Side-chain swaps in a minibinder designed against Immunity protein 53

The target was Immunity protein 53 from Nocardioidaceae, or possibly one domain of it.

Target sequence: MLNYLDLLMEWTQDWNGVGRPGPSARAQLGDANVEKPSAWLVLEGEDAAGQLTVWDSGECELEAYRVADGAVVMLEHRDLSTAEDLWSACQALVVACGGTTG

Starting binder sequence: MSEIEELKEALEELLEVLEPHNERDRQIMEEFLDILERADVEDDDIEELEEALEAKNPAAFFSVLKRIRKREGSSEFFTAYVSIFLLVVRALR

Predicted complex (target, then binder):
Amino acid sequence: MLNYLDLLMEWTQDWNGVGRPGPSARAQLGDANVEKPSAWLVLEGEDAAGQLTVWDSGECELEAYRVADGAVVMLEHRDLSTAEDLWSACQALVVACGGTTG
Amino acid sequence: MSEIEELKEALEELLEVLEPHNERDRQIMEEFLDILERADVEDDDIEELEEALEAKNPAAFFSVLKRIRKREGSSEFFTAYVSIFLLVVRALR
């Protein structure tokens, strides 16, 4: 059984540990004592900011907006099945916030 | 009533425009306000946040948040300020 919340926290740690150019990242675990626990990743890029929320069910929501005017850059819902699905979602958000996956 | 309590009331009104049972958004708001109460934030900064919300101006709101982040510098504020910005953008869209 995959633990998507832990995987998001691990991805974020790895992203920050590389010291690469690109959006700043931070992740947070939500309240564990709720019906549907979640975690979320925030990215701040130069021109856009974004958030990825994942629930322990594998449901995932991606959103990104331009900082200057709030225009939508990304709004997506995904149902994750593998760890690679979560990594792909995180990479998509990085690109939406002006980063590269390299 | 403190400036932070007035900001809380303004943000709670925004939550009512959003899906009201979203536990994530409520937690984001509560953590943001808690961090602001612990940080040495000027009342003028809080007042400017309220004014940006009244003007329905998410760019102005974010500009004030960035100014506060420069003074505060903590990594916990970083997560809070990005998340609250996105909440405001959604509510004012």
């Amino acid at each position: 059984m995959l633990n998507y919340l832990d995987l998001l926290m691990e991805w974020t740690q790895d992203w920050n540990g590389v010291g690469r150019p690109g959006p700043s990242a931070r992740a947070q675990l939500g309240d564990a004592n709720v019906e549907k626990p979640s975690a979320w990743l925030v990215l701040e890029g130069e021109d856009a900011a974004g958030q990825l929320t994942v629930w322990d069910s594998g449901e995932c929501e991606l959103e990104a907006y331009r900082v200057a005017d709030g225009a939508v850059v990304m709004l997506e819902h995904r149902d994750l099945s593998t760890a690679e699905d979560l990594w792909s979602a995180c990479q998509a958000l990085v690109v939406a916030c002006g980063g590269t996956t390299g | 009533m403190s400036e932070i309590e007035e900001l809380k009331e303004a943000l709670e009104e925004l939550l009512e425009v959003l899906e009201p049972h979203n536990e994530r958004d409520r937690q984001i708001m509560e953590e943001f306000l808690d961090i602001l109460e612990r940080a040495d934030v000027e009342d003028d900064d809080i007042e400017e946040l309220e004014e940006a919300l009244e003007a329905k101006n998410p760019a102005a709101f974010f500009s004030v948040l960035k100014r506060i982040r420069k003074r505060e510098g903590s990594s916990e504020f970083f997560t809070a300020y990005v998340s609250i910005f996105l909440l405001v953008v959604r509510a004012l869209r």

Every structure and every effect on binding described here was computed from a model's assessment of the interface, and none was measured.

The first step applied S83A+L86K to the starting design, which served as the baseline, and predicted binding was reduced. In the binder's fifth helix, S83 had hydrogen-bonded to target Q51, while L86 had rested against target A49, G50, Q51 and Y65. Alanine cannot make that hydrogen bond, and lysine brings a charge to a largely nonpolar patch. Either could have hurt, and the variant had no reliable pose to help separate them.

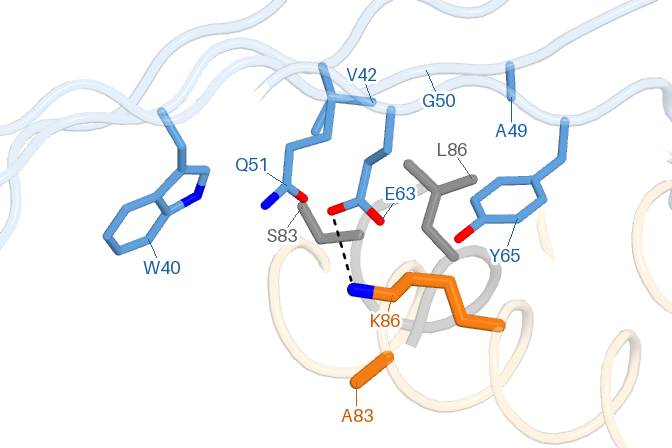
S83A+L86K near target G50, Q51 and Y65, with old side chains in gray, new ones in orange and target residues in blue. The close-ups each come from a single predicted structure, whose polar contacts are dashed; the text counts only contacts that most of the models share.

L86D on its own was far inferior by the score. The model could not place this variant with confidence, so its contacts were unknown. Aspartate probably paid a cost for shedding water where leucine had covered target A49, G50 and Y65, and nearby target E63 may have repelled it.

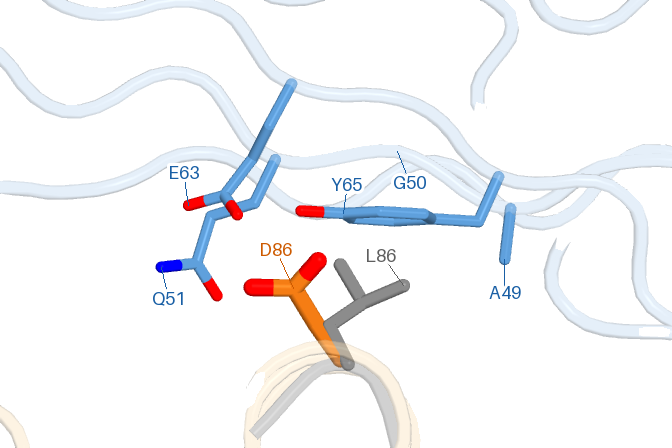
L86D laid onto the earlier design's pose, with target A49, G50, E63 and Y65.

With R69Q+S83N, predicted binding was reduced. Binder R69, in the fourth helix, had formed a salt bridge with target E44, which neutral glutamine cannot do. Asparagine is bulkier than serine and may not have reproduced the bond from S83 to target Q51. No dependable pose emerged, and neither swap could be blamed individually.

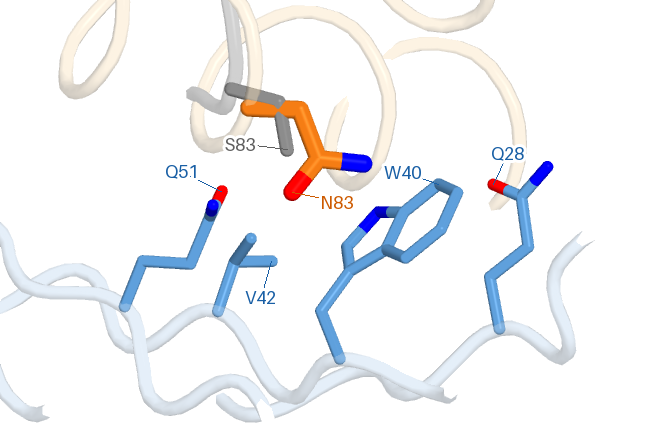
S83N laid onto the earlier design's pose, with target W40, V42 and Q51.

The next step, V82D, was inferior to the baseline by the score. Binder V82 had made a hydrophobic contact from the fifth helix to V42 on a target strand. The variant's placement was uncertain, but a carboxylate would be expected to make a poor partner for that valine.

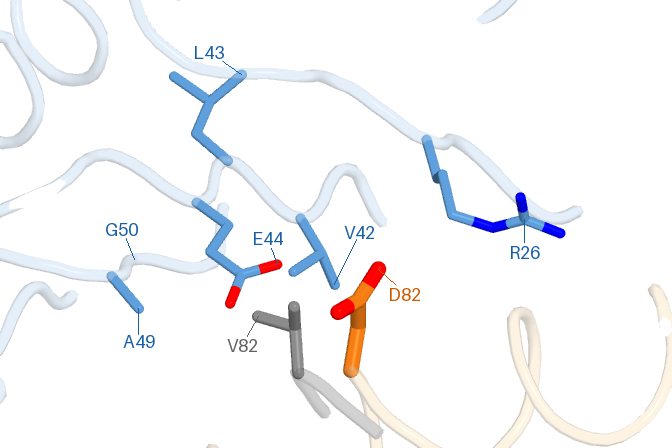
V82D with target R26, V42 and E44.

F85I reduced predicted binding. The ring of binder F85, also in the fifth helix, had lain against target A49 and V67. Isoleucine is hydrophobic too, but shorter and branched near the backbone, so it may have failed to span those residues. There was no trustworthy pose against which to check this.

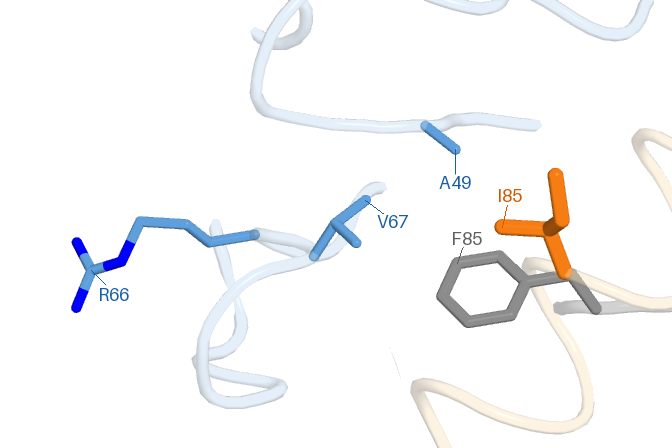
F85I with target A49 and V67.

V82Q gave a design that was inferior by the score, again without a settled binding position. Glutamine carries no charge, so charge alone could not explain both results at binder position 82. The simpler inference was that target V42 preferred a compact, nonpolar neighbor.

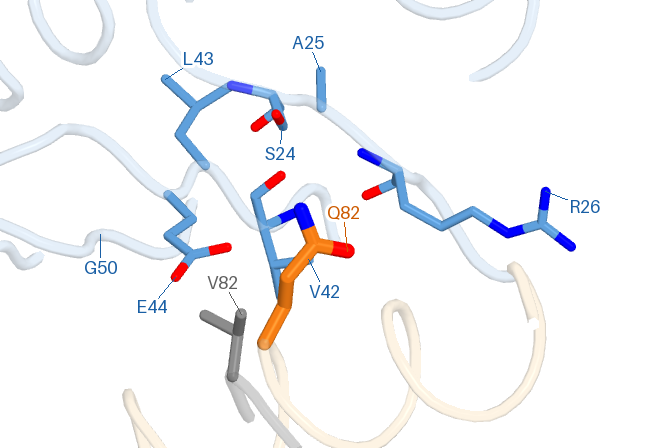
V82Q laid onto the earlier design's pose, with target R26, V42 and E44.

When S83V was tried, predicted binding was reduced and the docking remained ambiguous. This was a change to binder S83 with no accompanying swap. Valine has no hydroxyl to offer target Q51 and takes up more room, which suggested that serine's small size and hydrogen bond suited the site. The earlier alanine and asparagine variants were consistent with that reading.

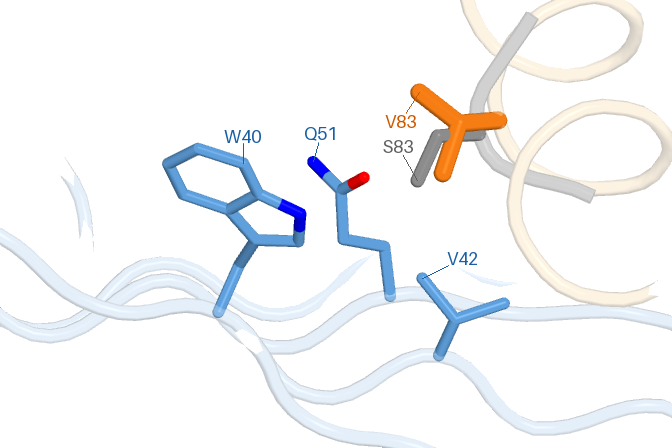
S83V with target W40, V42 and Q51.

I28Q improved predicted binding. In the binder's second helix, I28 had touched target W40. Glutamine kept that contact and added a hydrogen bond to target Q51, while binder F78 gained a contact with target V42. The likely advantage was a side chain able to lie against a ring and still reach a polar partner with its amide. This design became the baseline.

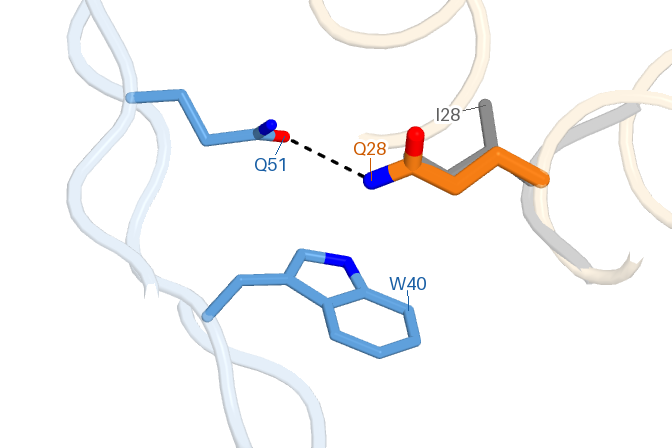
I28Q with target W40 and Q51.

F62Y, added to that baseline, was superior by the score. Binder F62, in the fourth helix, had leaned on V67 in a target loop. Tyrosine preserved this contact and also hydrogen-bonded to target E44. Since the two side chains differ only by a hydroxyl, the new bond was a plausible source of the gain. The swap was carried forward.

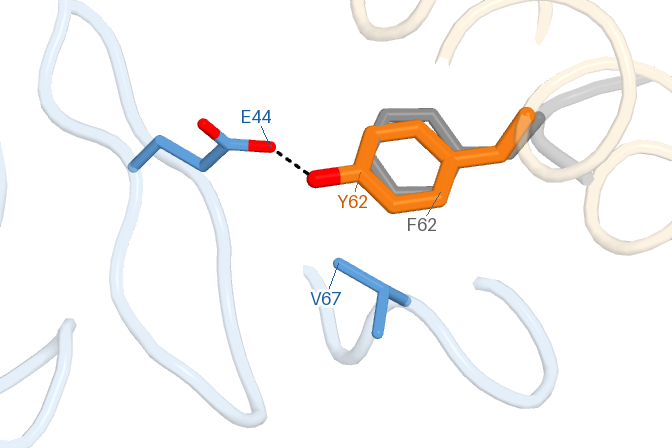
F62Y with target E44 and V67.

With L86T, predicted binding was greatly improved. Leucine had contacted target A49, G50, Q51 and Y65, whereas threonine met G50, E63 and Y65. Other contacts shifted too. Binder A59 reached target A68, binder Q27 met target G30, and binder K66 replaced R69 as the salt-bridge partner of target E44, while binder R93 left target Y65. A smaller, uncharged residue may have let the helices settle more closely, without the charge that aspartate or lysine had brought to this position. L86T joined the baseline.

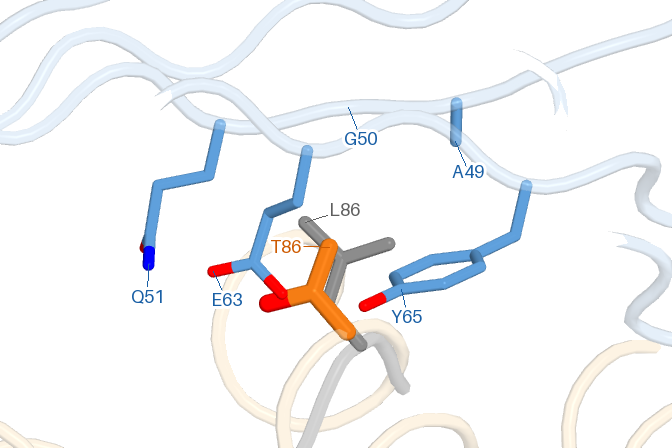
L86T with target A49, G50, Q51, E63 and Y65.

S75D left predicted binding essentially unchanged. Binder S75, in the fifth helix, had touched target R26. Aspartate kept the contact and added a salt bridge, but binder F78 lost touch with target A25. The charge pair may have been offset by that loss or by the cost of displacing water. The baseline kept its serine.

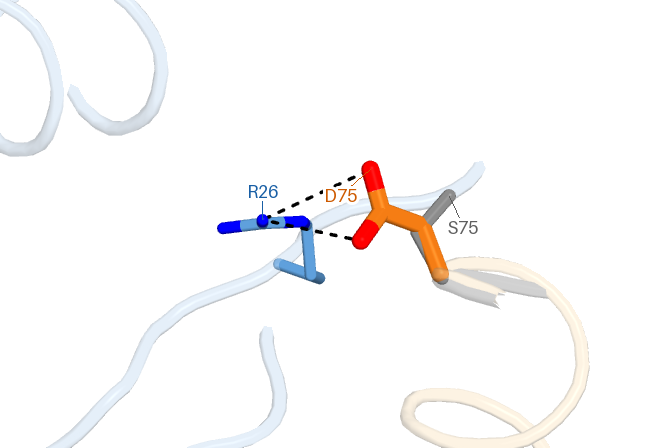
S75D with target R26.

R90I was far inferior by the score. Binder R90, late in the fifth helix, had formed a salt bridge with target E63, and isoleucine instead sat against target Y65. The second helix also lost contacts, including binder R24's packing against target T53 and binder Q27's hydrogen bond to the backbone of target D31. Binder R69 regained its bridge to target E44, evidently without compensating. The R90 charge pair thus seemed to help position the whole binder.

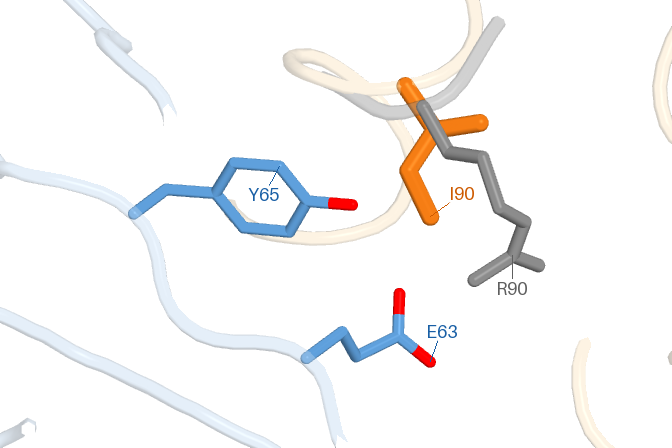
R90I with target E63 and Y65.

For E23P, predicted binding stayed about the same. Binder E23, in the second helix, had touched V34 in a target loop, and proline did likewise. That contact apparently did not need a negative charge. The swap was not adopted at this step.

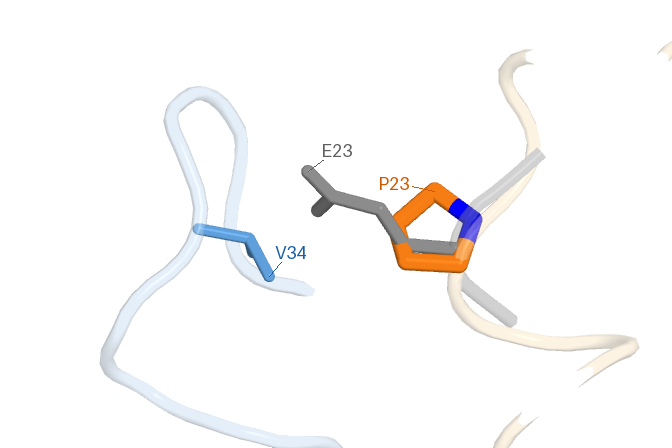
E23P with target V34.

K66R was inferior to the baseline by the score. Both lysine and arginine at this site in the binder's fourth helix formed a salt bridge with target E44, and binder F85 even gained a contact with target Y65. The contacts did not explain the decline.

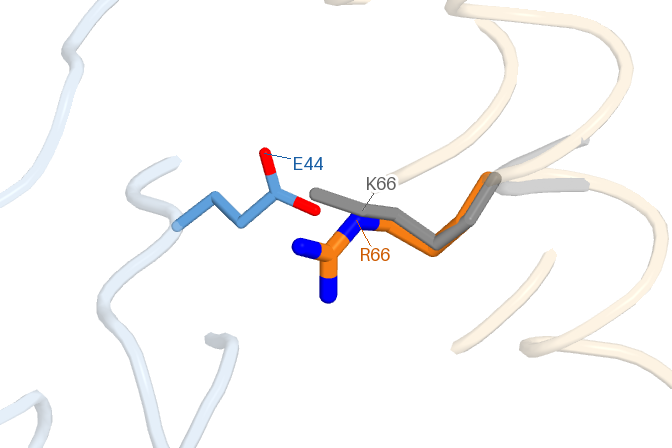
K66R with target E44.

The pair E23P+V89A improved predicted binding. Proline again kept the contact with target V34. In the binder's fifth helix, V89 had touched target Y65 and G70, while alanine touched only Y65. Binder P58 now met target G70, binder F85 met target Y65, and binder T86 met target Q51. Because E23P alone had been neutral on the same baseline, V89A probably supplied the gain, perhaps by making room for a closer fit, though it was never tried without the proline. Both swaps were kept.

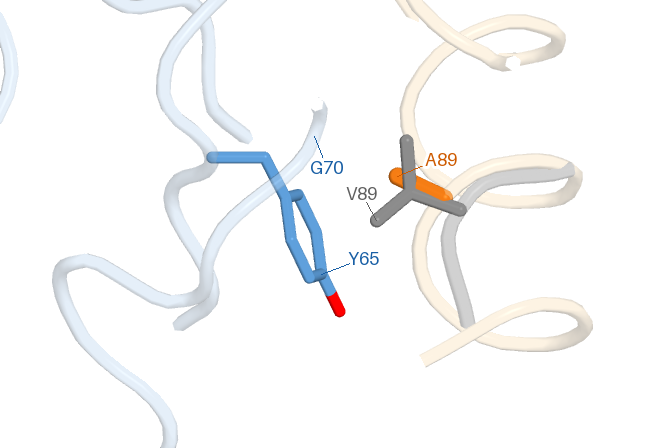
V89A with target Y65 and G70.

After F85M, predicted binding was sharply reduced. Binder F85 had by now spanned target A49, Y65 and V67, and methionine retained only V67. Binder P58 and A59 lost their contacts with target G70 and A68, and binder Q27 no longer packed against target D31. New contacts from binder Y62, K66 and R69 did not make up the difference. Together with F85I, this suggested that the site needed a broad, flat ring and that hydrophobicity alone was insufficient.

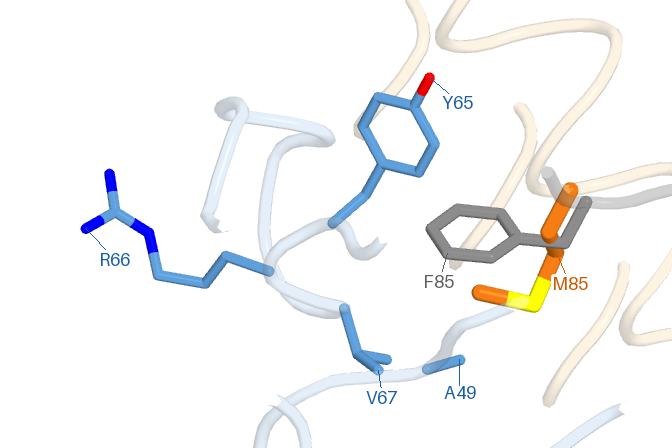
F85M with target A49, Y65 and V67.

F78Y was inferior by the score. Binder F78, in the fifth helix, had covered target S24, A25, R26, V42 and E44. Tyrosine gained a hydrogen bond to the backbone of target S24 but lost A25 and V42, and binder S75 parted from target R26. The hydroxyl may have pulled the ring out of its best packing position, unlike at binder position 62, where the old contact had survived. The baseline stayed as it was.

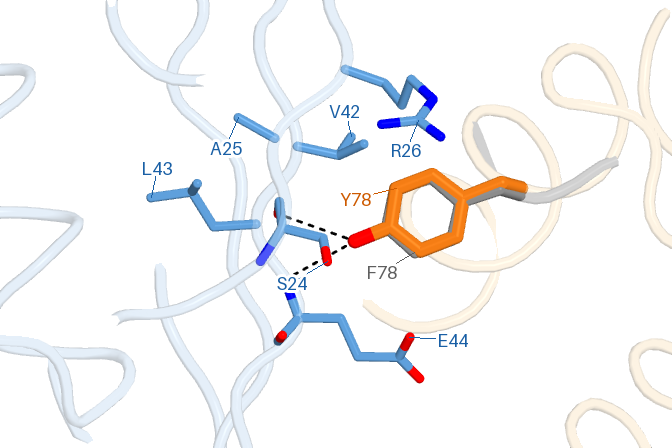
F78Y with target S24, A25, R26, V42 and E44.

The best design overall carried E23P+I28Q+F62Y+L86T+V89A. It was far superior to the start by the score, and its interface was predicted with confidence.

Final binder sequence: MSEIEELKEALEELLEVLEPHNPRDRQQMEEFLDILERADVEDDDIEELEEALEAKNPAAFYSVLKRIRKREGSSEFFTAYVSIFTLVARALR

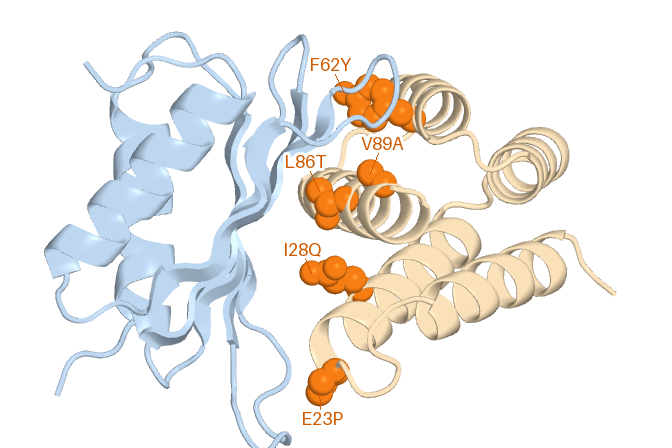
The final complex, with the target in pale blue, the binder in pale orange and side chains that differ from the start as orange spheres.

For this target, the predictions favored a binder whose fifth helix lay across the strands with well-fitted side chains. They favored phenylalanine at binder position 78 over target S24, A25, R26 and V42, valine at 82 against target V42, and phenylalanine at 85 across target A49, Y65 and V67. Small residues suited the neighboring binder positions, with serine at 83 bonding to target Q51, and threonine at 86 and probably alanine at 89 beside target Y65.

Around that core, the predictions favored polar groups with specific partners. These were binder R90 for target E63, binder Y62 and K66 for target E44, and binder Q28 for target Q51 while it rested on W40. Binder R24, Q27, E31 and Y81 also made hydrogen bonds but were never varied, and binder positions 23 and 75 tolerated the swaps tried.

The choices to avoid, by these predictions, were aspartate at binder position 86, polar residues at 82, valine at 83, nonaromatic replacements at 85, tyrosine at 78, arginine at 66 and loss of the arginine at 90. An extra hydrogen bond or salt bridge came with improved predicted binding only where the existing packing was preserved.